Mutational analysis of a nanobody designed against a halobacterial output domain-containing protein

The starting design was a nanobody (VHH) modelled with its CDR2 lying along a strand of the target, a halobacterial output domain-containing protein from Halobacteria, and its side chains reaching toward the adjacent helices. All structures and effects on binding described here were predicted by computation, not measured.

Target sequence (possibly a single domain of the protein): MEQSPVPDIVEAIAEAKETEPSKLDLTLYEYIDPEAIHRLASHGTASWTLTFELSEHEVTVTSDGGIFVDGTQEGLWT

Starting nanobody sequence: QLQLQESGPGLVKPSETLSLTCTVSGGSVNSGNSFWGWIRQPPGKGLEWIGDILDFHFKVYNPSLENRVTISVDTSKNQFSLKLSSVTAADTAVYYCARSTGFSGDGIDADVRGQGTLVTVSS

The two are predicted to dock like this:
């Protein structure tokens, strides 16, 4: 079973924008290869912090399960 | 064949910024699906992953270094760079630039690596 932070990242951005995930005009797949994110998340013993900007927001994802949008924790993954 | 070559000063003073550049040949830094990154090996110790950049915007850092690390890409020169601020003697190491098609958190999975350049932090 795949454990990918991508769905949780979409949810966290939706929370920050105060809207539903299904209503986001989100082009995450155009910004990053989901397979690359999956490989990152599947490297179970490594510690990492991923940062990027998307739609006016700074998104931070941590290997220990945090998802932050503009410095505020908006979600969790895995 | 894809080749990577590190360049930059071999001696850096404490508290200053270490700055290295990796020149890519035989391929493009602008190709997708690649992690472009930096690893280092302190004298007598194992490899330590520093960080990677993916698709120009996605920066993945070793959390122990993230507050001091910047990785950037210059597509016009086919190069990517490392800046490590506020260095101390603990930052003395051989620095390698690397390409991977997968994330390797500890530098083991890099499929292409430069020859390495020694950077010494000393007064």
């Amino acid at each position: 079973m795949e454990q990918s932070p991508v769905p949780d990242i979409v949810e966290a951005i939706a929370e920050a924008k105060e809207t539903e995930p299904s209503k986001l005009d989100l082009t995450l797949y155009e910004y990053i290869d989901p397979e690359a994110i999956h490989r990152l998340a599947s490297h179970g013993t490594a510690s990492w912090t991923l940062t990027f900007e998307l739609s006016e927001h700074e998104v931070t994802v941590t290997s220990d399960g945090g998802i932050f949008v503009d410095g505020t924790q908006e979600g969790l993954w895995t | 064949q894809l080749q990577l070559q590190e360049s930059g000063p071999g001696l850096v003073k404490p508290s200053e910024t270490l700055s290295l550049t990796c020149t890519v040949s035989g391929g493009s830094v602008n190709s997708g699906n690649s992690f472009w990154g930096w690893i280092r090996q302190p004298p007598g110790k194992g490899l330590e992953w520093i960080g990677d950049i993916l698709d120009f915007h996605f920066k993945v850092y070793n959390p122990s270094l993230e507050n001091r690390v910047t990785i950037s890409v210059d597509t016009s020169k086919n190069q990517f760079s490392l800046k490590l601020s506020s260095v101390t003697a603990a930052d003395t190491a051989v620095y390698y630039c690397a390409r991977s098609t997968g994330f390797s958190g500890d530098g083991i999975d890099a499929d292409v690596r430069g020859q390495g350049t020694l950077v010494t932090v000393s007064s």

Numbering is sequential along each chain and follows no antibody scheme. Binder Lys59 and Tyr61 formed backbone-to-backbone hydrogen bonds with target Thr51 and Thr49, respectively. Binder Phe58 lay against target Tyr31, Ile32, Leu50 and Phe52, and binder Val60 against target Leu40, Trp48 and Leu50. The binder's Trp49, Pro63 and Phe103 also gathered around target Trp48. All mutations were in the binder, and each trial was built on and compared with the current lead, initially the starting design.

1. His57Arg in CDR2 left predicted affinity about the same. The histidine had only grazed target Tyr31, Thr51 and Phe52, whereas the longer arginine rested against Tyr31. This closer contact brought no evident benefit, and the mutation was not kept.

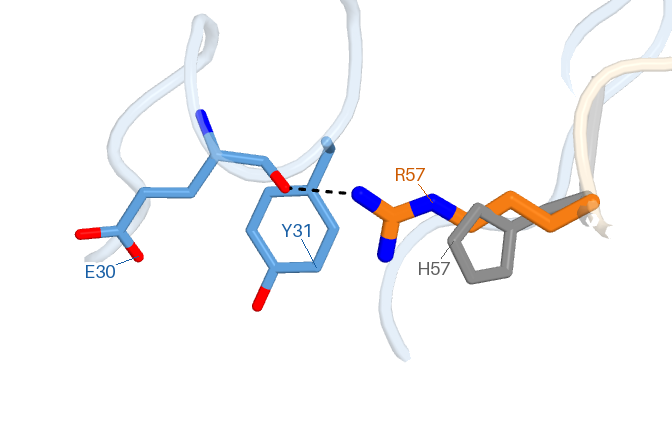
His57Arg beside target Glu30 and Tyr31, with the old side chain in gray, the new one in orange and target residues in blue. The close-ups each come from a single predicted structure, whose polar contacts are dashed; the discussion ignores those that don't recur across predictions.

2. Val60Ala in CDR2, with Thr101Phe and Phe103Tyr in CDR3, gave a predicted loss. Val60 and Phe103 had both covered target Leu40 and Trp48, while Thr101 had brushed target Arg39. The variant could not be placed reliably. Reduced nonpolar coverage, added bulk or the new hydroxyl could each have contributed.

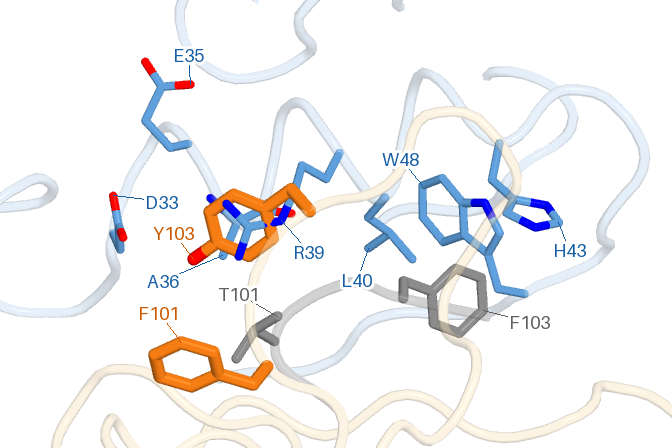
Phe103Tyr and Thr101Phe, overlaid on the earlier design's pose, near target Arg39, Leu40, His43 and Trp48.

3. Val60Thr was expected to hurt binding, and no dependable pose emerged. Threonine has nearly the shape of valine but replaces a methyl with a hydroxyl. The result suggested that the patch formed by target Leu40, Trp48 and Leu50 disfavored a polar group even at matched size.

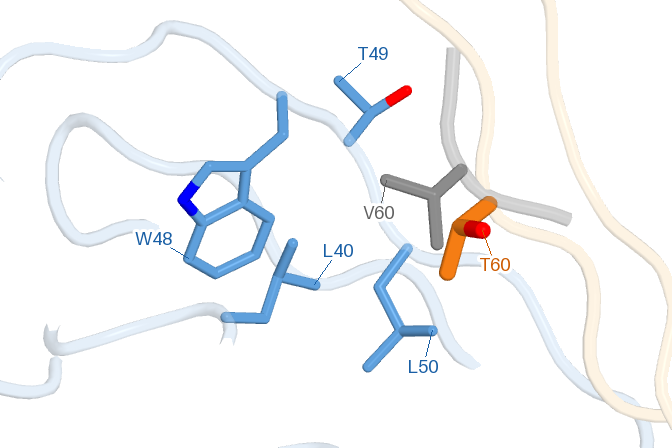
Val60Thr with target Leu40, Trp48, Thr49 and Leu50.

4. Asn33Tyr in CDR1, with Gly102Glu and Gly105Gln in CDR3, made no appreciable difference to predicted binding. The tyrosine turned a marginal contact with target Asp33 into packing, and the glutamine lay against target Ala46 and hydrogen-bonded to the backbone of target Ser47. The glutamate, like the glycine before it, only skimmed target Arg39. The extra contacts thus yielded no net advantage, and the set was dropped.

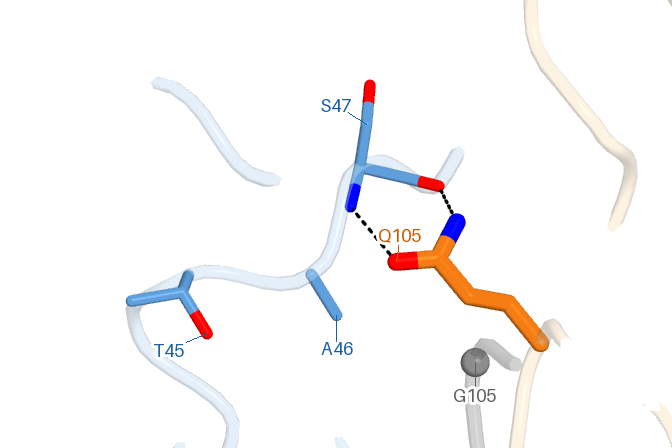
Gly105Gln with target Thr45, Ala46 and Ser47.

5. Tyr61His in CDR2 was predicted to be neutral and was not retained. Histidine preserved the backbone hydrogen bond to target Thr49 and also packed against that residue, but binder Glu66 lost its own hydrogen bond and packing there. One set of contacts may simply have replaced the other.

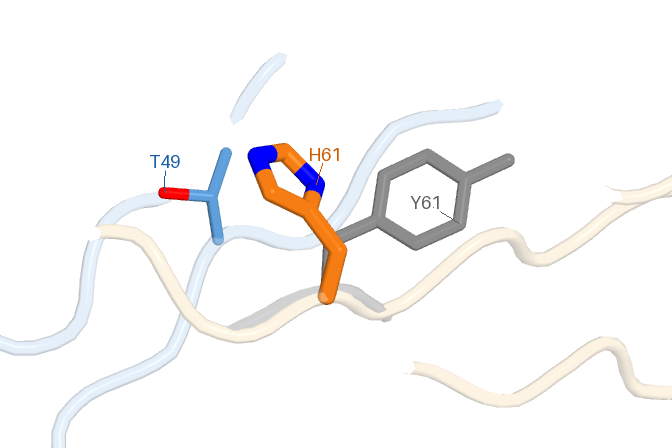
Tyr61His beside target Thr49.

6. With His57Gln, predicted affinity was essentially unchanged. Glutamine exchanged the histidine's faint contacts for a hydrogen bond to the backbone of target Tyr31. As in trial 1, closer engagement of Tyr31 from this position appeared to add little, and the starting design remained the current lead.

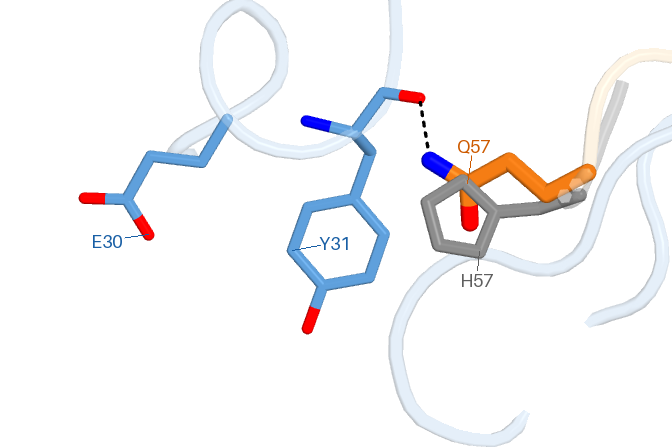
His57Gln near target Glu30 and Tyr31.

7. Asp55Ser and His57Arg in CDR2, with Gly102Asp in CDR3, produced a predicted gain, and the variant became the current lead. All three positions stayed at the margins, with Ser55 near target Asp33, Arg57 near target Thr51 and Phe52, and Asp102 near target Arg39 and His43. Electrostatics offered a possible explanation, since one negative charge was removed near an acidic target residue and another was added near a basic one. His57Arg alone had been neutral, which pointed to the other mutations or to the combination.

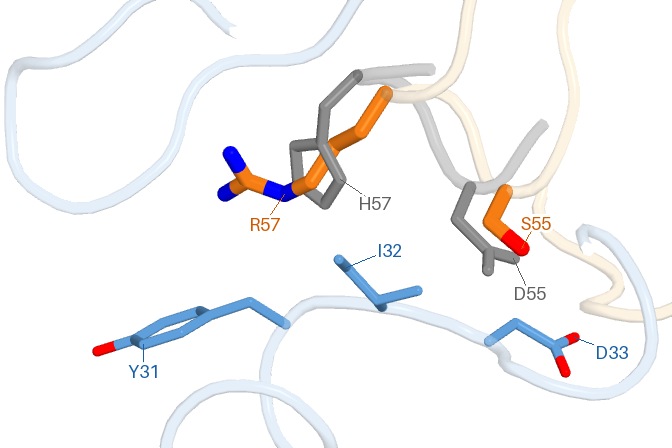
His57Arg and Asp55Ser with target Tyr31, Ile32 and Asp33.

8. Tyr61Leu was expected to help binding and was carried forward. Leucine made the same backbone hydrogen bond to target Thr49 as tyrosine had, an interaction that requires no particular side chain. The aromatic ring was apparently dispensable, but the contacts did not explain the improvement.

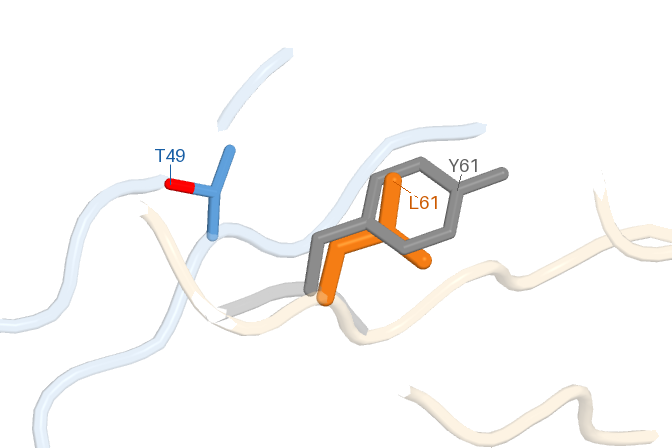
Tyr61Leu beside target Thr49.

9. Ser55Val, Val60Leu and Leu61Gln together caused a large predicted loss. In the current lead, Ser55 had no persistent target contact, Val60 sat against target Leu40 and Trp48, and Leu61 paired with the backbone of target Thr49. The variant had no reliable placement. Leucine may have fitted poorly in the valine's space, although its effect could not be separated from the others.

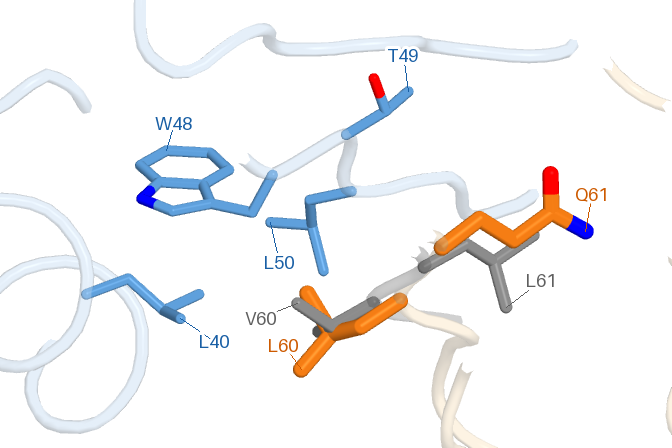
Val60Leu and Leu61Gln with target Leu40, Trp48, Thr49 and Leu50.

10. With Ser55Ile, Leu61Tyr and Thr101Ile, predicted affinity fell sharply. Ile55 gained packing against target Asp33, Tyr61 kept the backbone bond to target Thr49, and Ile101 lost the threonine's slight contact with target Arg39. The set reversed the favorable mutation of trial 8 and put a nonpolar group against a carboxylate, either of which could have been costly.

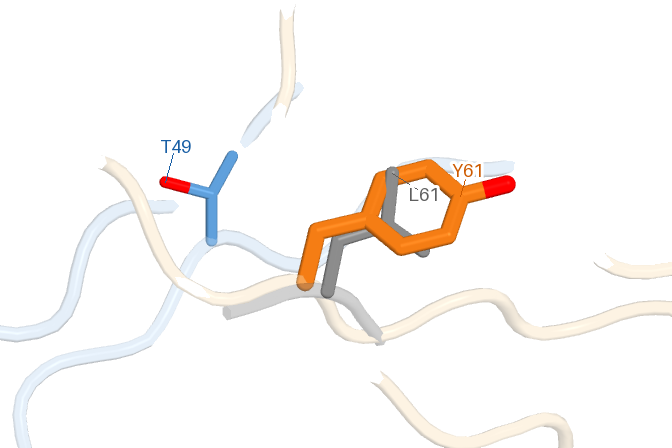
Leu61Tyr beside target Thr49.

11. Leu54Ser, Ser55Tyr and Lys59Asn, all in CDR2, were expected to hurt binding severely. Leu54 had rested on target Ala36, and Lys59 had paired with the backbone of target Thr51. No trustworthy pose was obtained for the variant, so lost packing, added bulk at position 55 and disturbed strand pairing all remained possible causes.

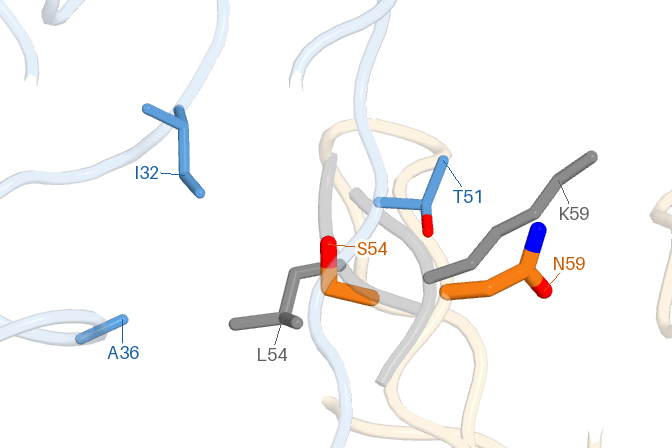
Lys59Asn and Leu54Ser with target Ile32, Ala36 and Thr51.

12. Ser55Ile alone led to a large predicted loss. Neither side chain held a steady contact with the target, so the contacts offered no explanation. A bulky, branched residue may have altered the conformation of CDR2. This mutation could also have accounted for much of the outcome of trial 10.

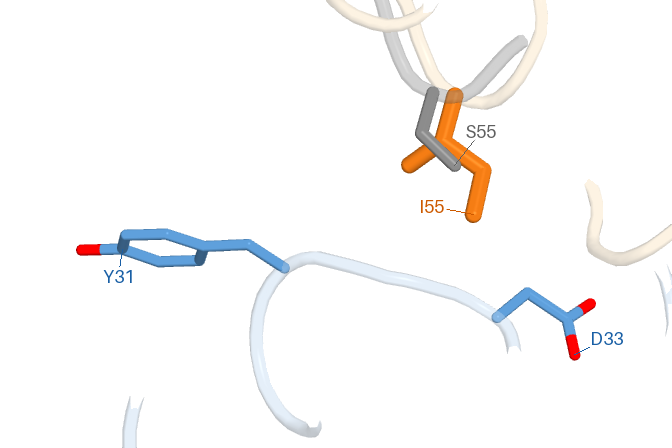
Ser55Ile near target Tyr31 and Asp33.

13. Ser55Trp, Phe58Val and Leu61His lowered predicted affinity greatly, and the binding mode became uncertain. Phe58 had spanned target Tyr31, Ile32, Leu50 and Phe52, a patch that valine was probably too short to cover. However, the set also enlarged residue 55 and removed Leu61, so no single cause could be assigned.

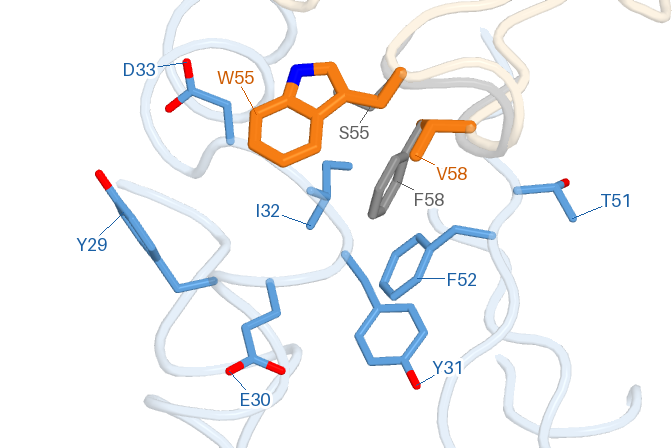
Phe58Val and Ser55Trp with target residues including Tyr31, Ile32, Asp33 and Phe52.

14. On introduction of Val60Ser, predicted affinity dropped steeply, and the nanobody could not be positioned with confidence. Serine is smaller and more polar than valine and presumably could not replace its packing against target Leu40 and Trp48. Together with Val60Thr, this supported a need for nonpolar contact here.

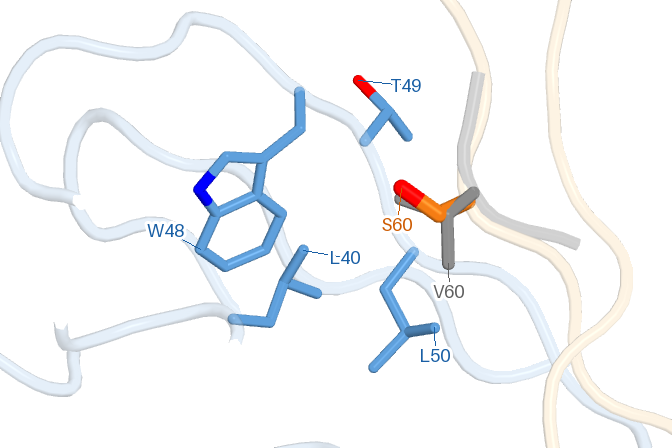
Val60Ser with target Leu40, Trp48, Thr49 and Leu50.

15. Phe58Met raised predicted affinity and joined the current lead. Methionine retained the contacts with target Ile32, Leu50 and Phe52, gave up Tyr31, and reached Asp33 and Ile37. Its flexible chain may have fitted between helix and strand better than the rigid ring. Elsewhere, binder Phe56 settled against target Ile32 and Asp33, binder Thr101 gained a backbone hydrogen bond to target Arg39, and binder Arg57 lost the packing it had by then made with target Tyr31.

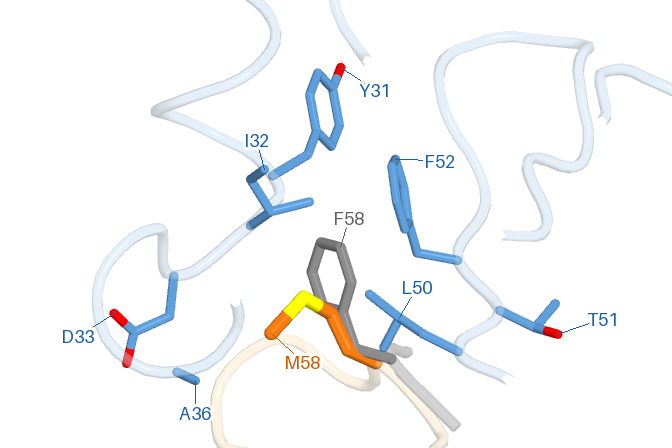
Phe58Met with target residues including Tyr31, Ile32, Asp33, Leu50 and Phe52.

16. Arg57Lys had little effect on predicted affinity and was not adopted. Both residues carried a positive charge and made only glancing contact with target Thr51, consistent with the tolerance already seen at this position.

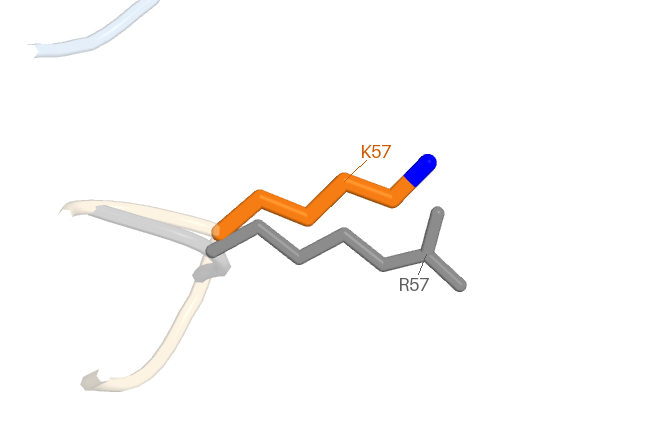
Arg57Lys, with no target residue near enough to be drawn.

The best design came from trial 15 and carried Asp55Ser, His57Arg, Phe58Met, Tyr61Leu and Gly102Asp. It represented a large predicted gain over the starting design, and its interface was modelled with moderate confidence.

Final nanobody sequence: QLQLQESGPGLVKPSETLSLTCTVSGGSVNSGNSFWGWIRQPPGKGLEWIGDILSFRMKVLNPSLENRVTISVDTSKNQFSLKLSSVTAADTAVYYCARSTDFSGDGIDADVRGQGTLVTVSS

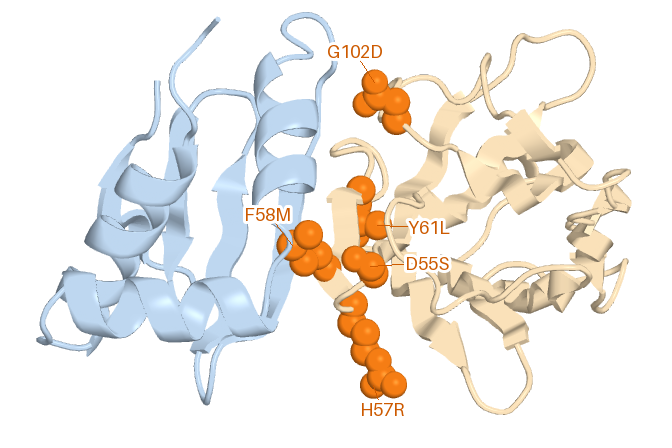
The final complex, with the target in pale blue, the binder in pale orange and side chains that differ from the start as orange spheres.

Overall, the predictions favored a binder that paired its backbone at positions 59 and 61 with target Thr51 and Thr49 and covered the neighboring hydrophobic surface. The preferred binder side chains were a long, flexible methionine at 58, reaching target Ile32, Ile37, Leu50 and Phe52; a compact, nonpolar valine at 60, against target Leu40 and Trp48; and leucine rather than tyrosine at 61. Binder Trp49, Pro63 and Phe103 surrounded target Trp48, and binder Glu66 hydrogen-bonded to target Thr49, although none was varied alone.

At the rim, the predictions favored a small, polar Ser55 and an acidic Asp102 in the binder, introduced together with Arg57, while position 57 itself accepted several polar or basic residues. They disfavored polar residues at 60 and isoleucine at 55. Every combination that put a larger hydrophobic residue at 55 or replaced Val60 also fared poorly, and added peripheral contacts did not by themselves ensure a predicted gain.